Q: The target is the 3-hydroxyacyl-[acyl-carrier-protein] dehydratase FabZ from Ruegeria sp.

Target sequence: MSADANPDLKSADIGLIQQILPHRYPFLLVDKVVDIDGYQSARGIKNVTMNEPHFQGHFPGTPIMPGVTIVEAMAQTSGVMLGVGMDLIGTDMLIYFMNIDKCKFRRKVVPGDVLEMHVETVRGKPGGKIFKFSGRATVDGELAAEAEFTAMIDRDGKDG

Starting minibinder: GRYIDFKNGILVIFYTVEEEDKTIPHAAIFVFKNGIIYYFEIKAKTEKEVRKEAAKLLEYLKNN

Backbone model:
């Protein structure tokens, strides 16, 4: 259930996400993205459930979402934000994540949690190739993880 | 960086973690095979060491 009180903000359901991201099960880690404000900020949502395959091994009897998958979910959220916010869907655009830095993990994330990925662009211009993001992941408003990451957009996919 | 091999179900993530005023390079390697994710985590004092160990593991996984 989303509040549609602000028609200027966009959203992406799982169908649209799959048009933007190449990731598929079990590596597609974002269920929907809401509050997409251009390419400046967005909020991704992942329902954390016991049926996820990484909980078989991480850890037996004590399911804990691997911290790096939280950061990966933030990166995927940023990719969706760029695809929607810069109207890149259906183009020959390719997004490459180059750097993932300054990861901090503040609390465990477990089945039953709703993980929110709050991402924002800290550097990047329309038509530019390099974008830098800041991300915070929360559960019920409590900070679980944070990171910075850099991506490159290759808009035509062609060489000279 | 990142490396994804969808054909072989491999995802590799190189990242850094901030702990107690230290920056620690990491690699996470996920292998999805027969409905199971196998998870490997590598950390070391330097990024060069992390990448070297990750390359050894990836070569092993490539050859089964």
């Amino acid at each position: 259930m989303s509040a549609d009180a602000n028609p200027d903000l966009k959203s992406a359901d799982i169908g649209l996400i799959q048009q933007i991201l190449p990731h598929r099960y079990p590596f597609l880690l974002v269920d929907k993205v809401v509050d997409i404000d251009g390419y400046q900020s967005a909020r991704g949502i992942k329902n954390v459930t016991m049926n996820e395959p990484h909980f078989q091994g991480h850890f037996p009897g004590t399911p804990i979402m691997p911290g790096v998958t939280i950061v990966e979910a933030m990166a995927q959220t940023s990719g969706v934000m760029l695809g929607v916010g810069m109207d890149l869907i259906g183009t020959d655009m390719l997004i490459y994540f180059m750097n993932i830095d300054k990861c901090k993990f503040r609390r465990k994330v477990v089945p039953g949690d709703v993980l929110e990925m709050h991402v924002e662009t800290v550097r990047g211009k329309p038509g530019g190739k390099i974008f830098k993001f800041s991300g915070r992941a929360t559960v019920d408003g409590e900070l679980a993880a944070e990171a910075e990451f850099t991506a490159m957009i290759d808009r035509d996919g062609k060489d000279g | 960086g990142r490396y994804i091999d969808f054909k072989n179900g491999i995802l590799v993530i190189f990242y850094t973690v901030e702990e107690e005023d230290k920056t620690i390079p990491h690699a996470a390697i996920f292998v999805f095979k027969n409905g199971i994710i196998y998870y490997f985590e590598i950390k070391a004092k330097t990024e060069k060491e992390v990448r070297k160990e990750a390359a050894k593991l990836l070569e092993y996984l490539k050859n089964n």

All structures and binding outcomes here are computed predictions, not measurements.

Should I expect the binder replacements I4->V/F6->I/A28->L to boost binding?

A: No, expect a steep decline. Binder F6 starts against target P22 and H23, A28 rests on target V68, and I4 only grazes target H23. The variant cannot be placed reliably, so a lost ring or crowding at position 28 are only possible causes.

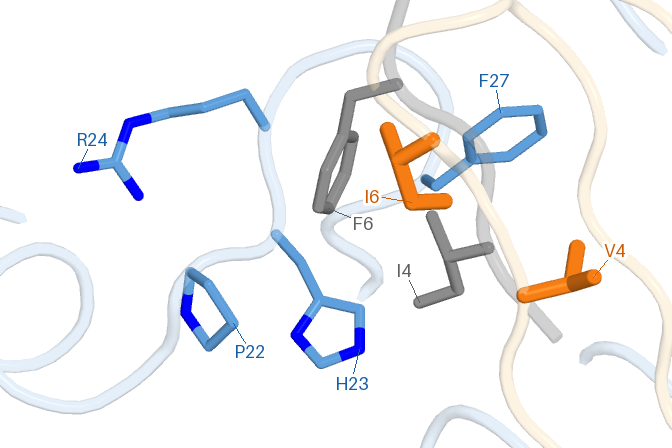
F6->I/I4->V overlaid on the earlier pose near target P22, H23 and F27, with old side chains gray, new ones orange and target residues blue. Only one of the repeated predictions is pictured each time, with dashes for its possible hydrogen bonds; some don't hold up in repeat predictions, and the text doesn't count them.

Q: What's the verdict on I10->V/E18->R/F32->R?

A: Unfavourable, with much weaker predicted binding. Binder E18 lies against target K102 and K104, and F32 against target Y25, P26 and P53. No dependable pose emerges, but arginine plausibly suits neither the positive lysines nor that patch of rings.

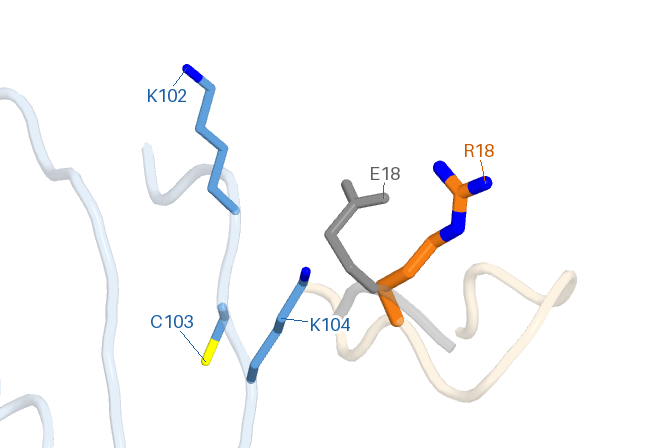
E18->R beside target K102, C103 and K104.

Q: What's the likely effect of Y15->P/T16->D/I37->Y?

A: Likely a loss in binding. On the binder's second strand, Y15 contacts target V68, I100 and C103, while T16 forms backbone hydrogen bonds with the last two. Proline could disrupt that pairing, though the new pose is uncertain and the other replacements may contribute.

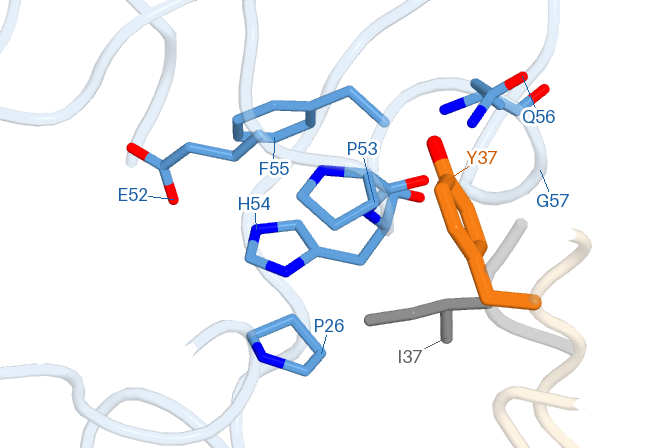
I37->Y overlaid on the earlier pose near target P26, P53 and H54.

Q: What does G9->L/Y15->S/F32->E do to the strength of the complex?

A: It weakens it greatly in the prediction. No trustworthy pose results, but replacing binder Y15 and F32 with polar residues probably strips packing from both the target's V68 region and its Y25 patch.

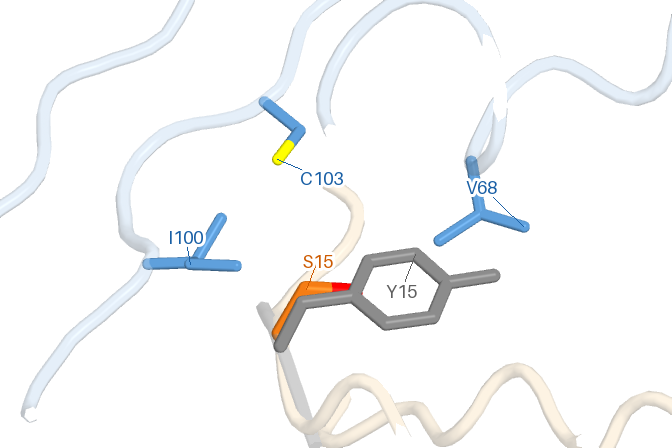
Y15->S overlaid on the earlier pose near target V68, I100 and C103.

Q: Identify the impact of L11->M/Y39->L on binding strength.

A: Predicted binding strength increases. Binder M11 keeps leucine's contact with target F27, while position 39 trades target H58 and V68 for P66. Binder I37 gains a backbone hydrogen bond to target P53, suggesting that the fourth strand settles better. This becomes the template, the best design so far and the basis for further replacements.

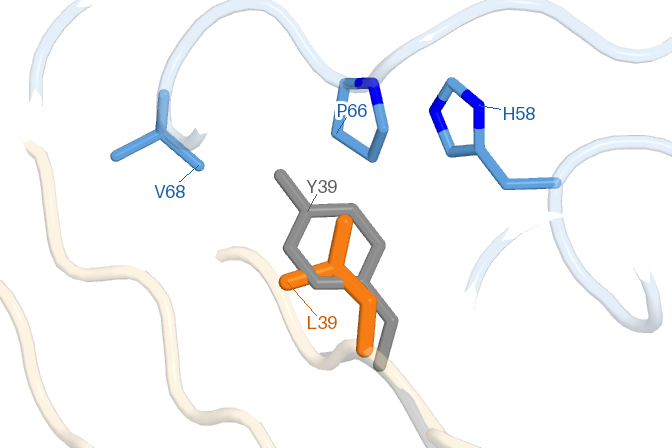
Y39->L among target H58, P66 and V68.

Q: Should I expect F14->Y/E18->D/I37->P to boost binding?

A: No, expect a decline. Binder positions 14 and 18 keep their contacts. Proline at 37 has no amide hydrogen to donate, and the backbone bond to target P53 disappears. It also exchanges target P26 and H54 for Q56, making it the likeliest cause.

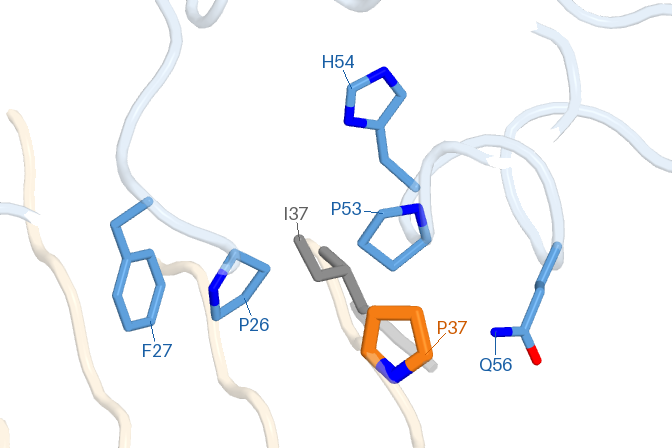
I37->P near target P26, P53, H54 and Q56.

Q: What's the verdict on Y15->S/T16->D/F32->E?

A: Unfavourable, with far weaker binding expected. The variant has no reliable placement. It removes the same two binder rings as the fourth step, again suggesting that their broad surfaces matter, without separating their roles.

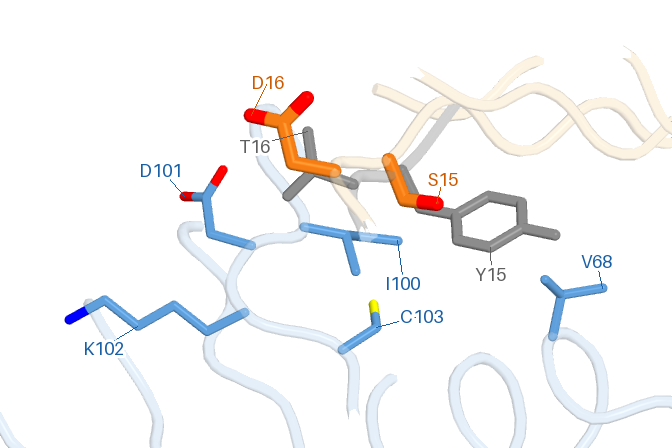
T16->D/Y15->S near target V68, I100, K102 and C103.

Q: What's the likely effect of M11->Y/Y15->F/L39->Y?

A: Likely a large loss. Binder Y11 hydrogen-bonds to target H23 and E72, but binder R2 loses its bond to that histidine. Restoring Y39 accompanies loss of the backbone bond between binder I37 and target P53. Binder F15 keeps tyrosine's partners. The incoming tyrosines may displace useful interactions, though the missing hydroxyl at 15 could also matter.

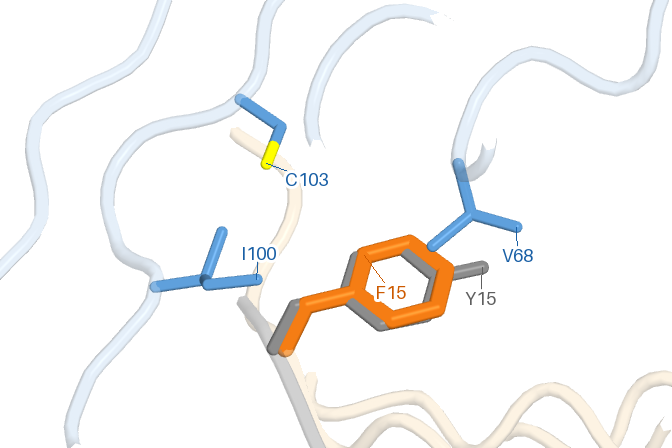
Y15->F beside target V68, I100 and C103.

Q: What does A28->G/F30->L/F32->Y do to the strength of the complex?

A: It is predicted to strengthen it, and all three enter the template. Binder G28 and L30 now only skim the surface around target V68, while Y32 keeps the ring against target Y25, P26 and P53. These lighter contacts don't readily explain the gain.

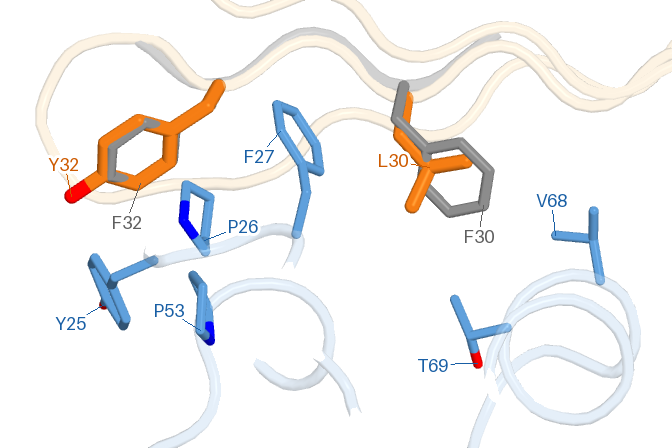
F32->Y/F30->L near target Y25, P26, F27, P53 and V68.

Q: Identify the impact of Y32->E/I37->Y on binding strength.

A: Computed binding strength decreases sharply. Binder E32 retains target P26 but loses Y25 and P53. Binder Y37 keeps isoleucine's packing partners without its backbone bond to target P53. Putting a charge in place of the ring at 32 probably hurts, though neither replacement is isolated.

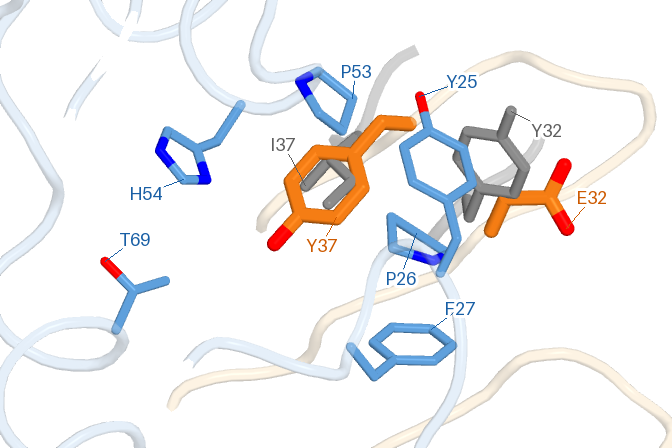
I37->Y/Y32->E near target Y25, P26, P53 and H54.

Q: Should I expect I4->L/T16->L/I37->F to boost binding?

A: Yes, a boost is likely, and this becomes the template. Binder L16 rests against target D101 instead of hydrogen-bonding to it, and its backbone pairs with target K102 as well as I100 and C103. Binder F37 still covers target P26, P53 and H54, with its backbone bond switching to Q56. Binder L4 eases away from target H23, while binder Y15 reaches target F105. Better strand pairing and broader packing may share the credit.

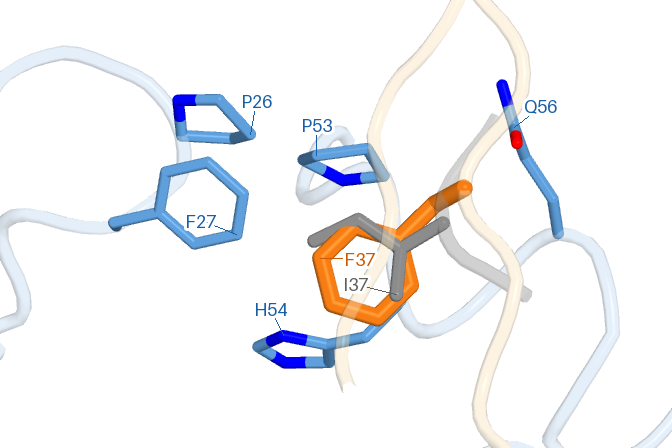
I37->F near target P26, P53, H54 and Q56.

Q: What's the verdict on G35->H/F37->S/L39->I?

A: Unfavourable, with weaker modelled binding. Binder positions 35 and 37 both lose backbone bonds to target Q56, and the small serine no longer reaches target P26. Binder I39 adds contact with target H54, apparently too little to compensate.

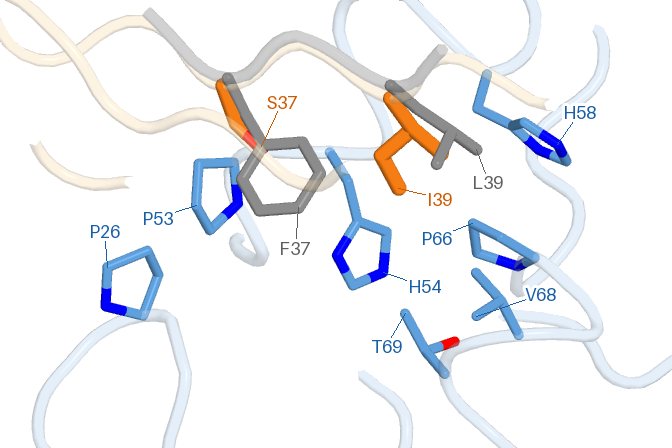
F37->S/L39->I near target P26, P53, H54 and P66.

Q: What's the likely effect of R2->F/E41->D?

A: Likely a loss in binding. Binder R2 makes a salt bridge with target E72 and a hydrogen bond to H23. Phenylalanine lies against target F97 and I100 but supplies neither bond, and binder position 41 loses its faint contact with target V68. Either change could contribute.

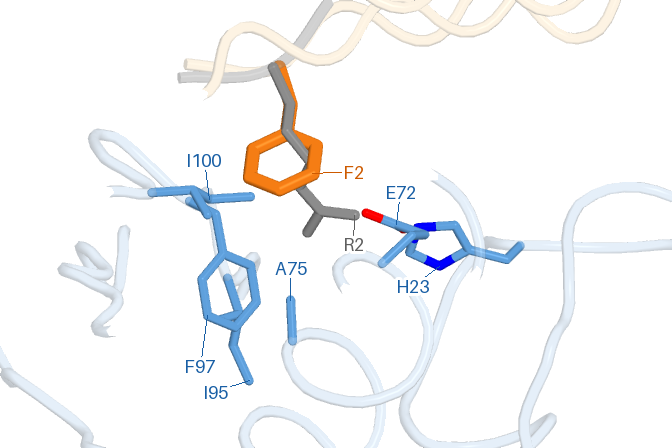
R2->F near target H23, E72, F97 and I100.

Q: What does Y15->K/Y32->V do to the strength of the complex?

A: It is expected to weaken it severely. In the template, binder Y15 spans target V68, I100, C103 and F105, and Y32 spans target Y25, P26, F27 and P53. The variant's pose is unresolved, but a charged lysine and a short valine presumably cover these mostly nonpolar patches poorly.

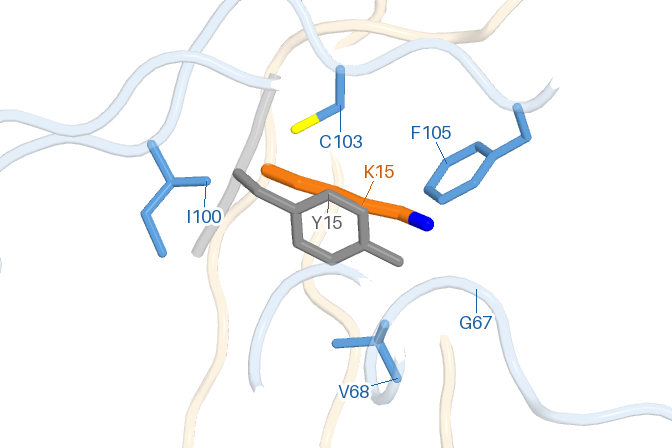
Y15->K overlaid on the earlier pose near target V68, I100, C103 and F105.

Q: Identify the impact of R2->L/F6->V/I10->M on binding strength.

A: Predicted binding strength is essentially unaffected, so the template stays. Binder L2 loses arginine's side-chain bonds but still touches target E72. Binder V6 gives up most of the ring's contacts, while L4 takes up target P22, H23 and F27, perhaps compensating. The salt bridge therefore seems dispensable in this setting.

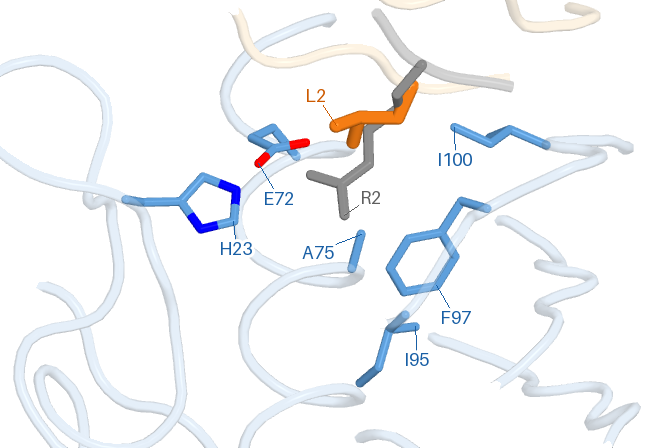
R2->L near target H23, E72 and F97.

Q: Should I expect R2->Y/L16->T/L30->F to boost binding?

A: No, expect a decline. Binder Y2 hydrogen-bonds to target E72 but loses the salt bridge, the bond to H23 and the backbone pairing with F97. Binder T16 gives up packing against target D101, and although F30 adds target T69, binder G35 and F37 lose their bonds to target Q56. The cost may be spread across these sites.

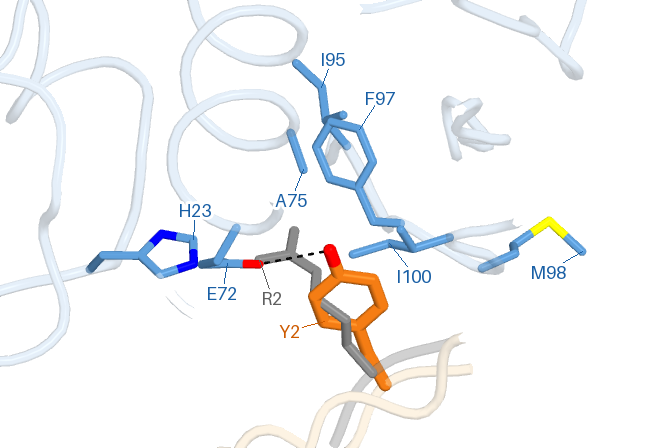
R2->Y near target H23, E72, F97 and I100.

Q: Which design is best overall?

A: The template from the eleventh step, predicted to bind far better than the start. It carries I4->L/L11->M/T16->L/A28->G/F30->L/F32->Y/I37->F/Y39->L.

Final sequence: GRYLDFKNGIMVIFYLVEEEDKTIPHAGILVYKNGIFYLFEIKAKTEKEVRKEAAKLLEYLKNN

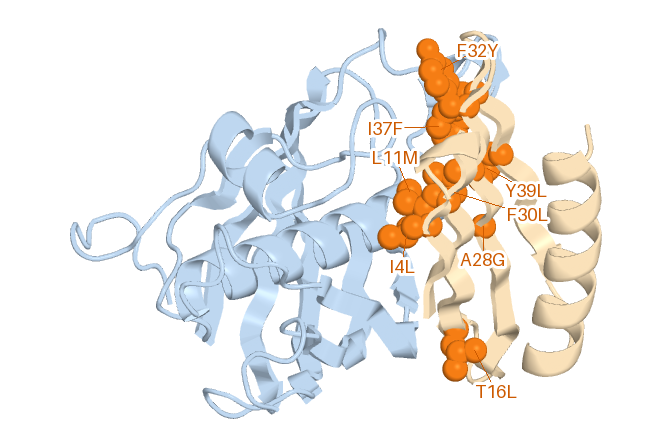
The final complex, with the target pale blue, the binder pale orange and side chains that differ from the start as orange spheres.

Q: What does this target want from a binder?

A: The predictions favour backbone pairing surrounded by hydrophobic packing, though grouped replacements leave individual roles inferred. Binder L16 and E18 pair with the target's I100 to C103 stretch, G1 and R2 pair with target M98 and F97, and G35 and F37 bond to target Q56.

The favoured binder side chains are tyrosine at 15 against target V68, I100, C103 and F105, tyrosine at 32 over target Y25 to F27, and phenylalanine at 37 on target P26, P53 and H54. Between those rings, the best combination has methionine at 11, glycine at 28 and leucines at 30 and 39. Arginine suits position 2 beside target E72, though leucine appears tolerable.

The predictions argue against combinations that put small or charged residues at binder positions 15 and 32, proline in the contacting strands, serine at 37, or aromatic rings at 2 or 11.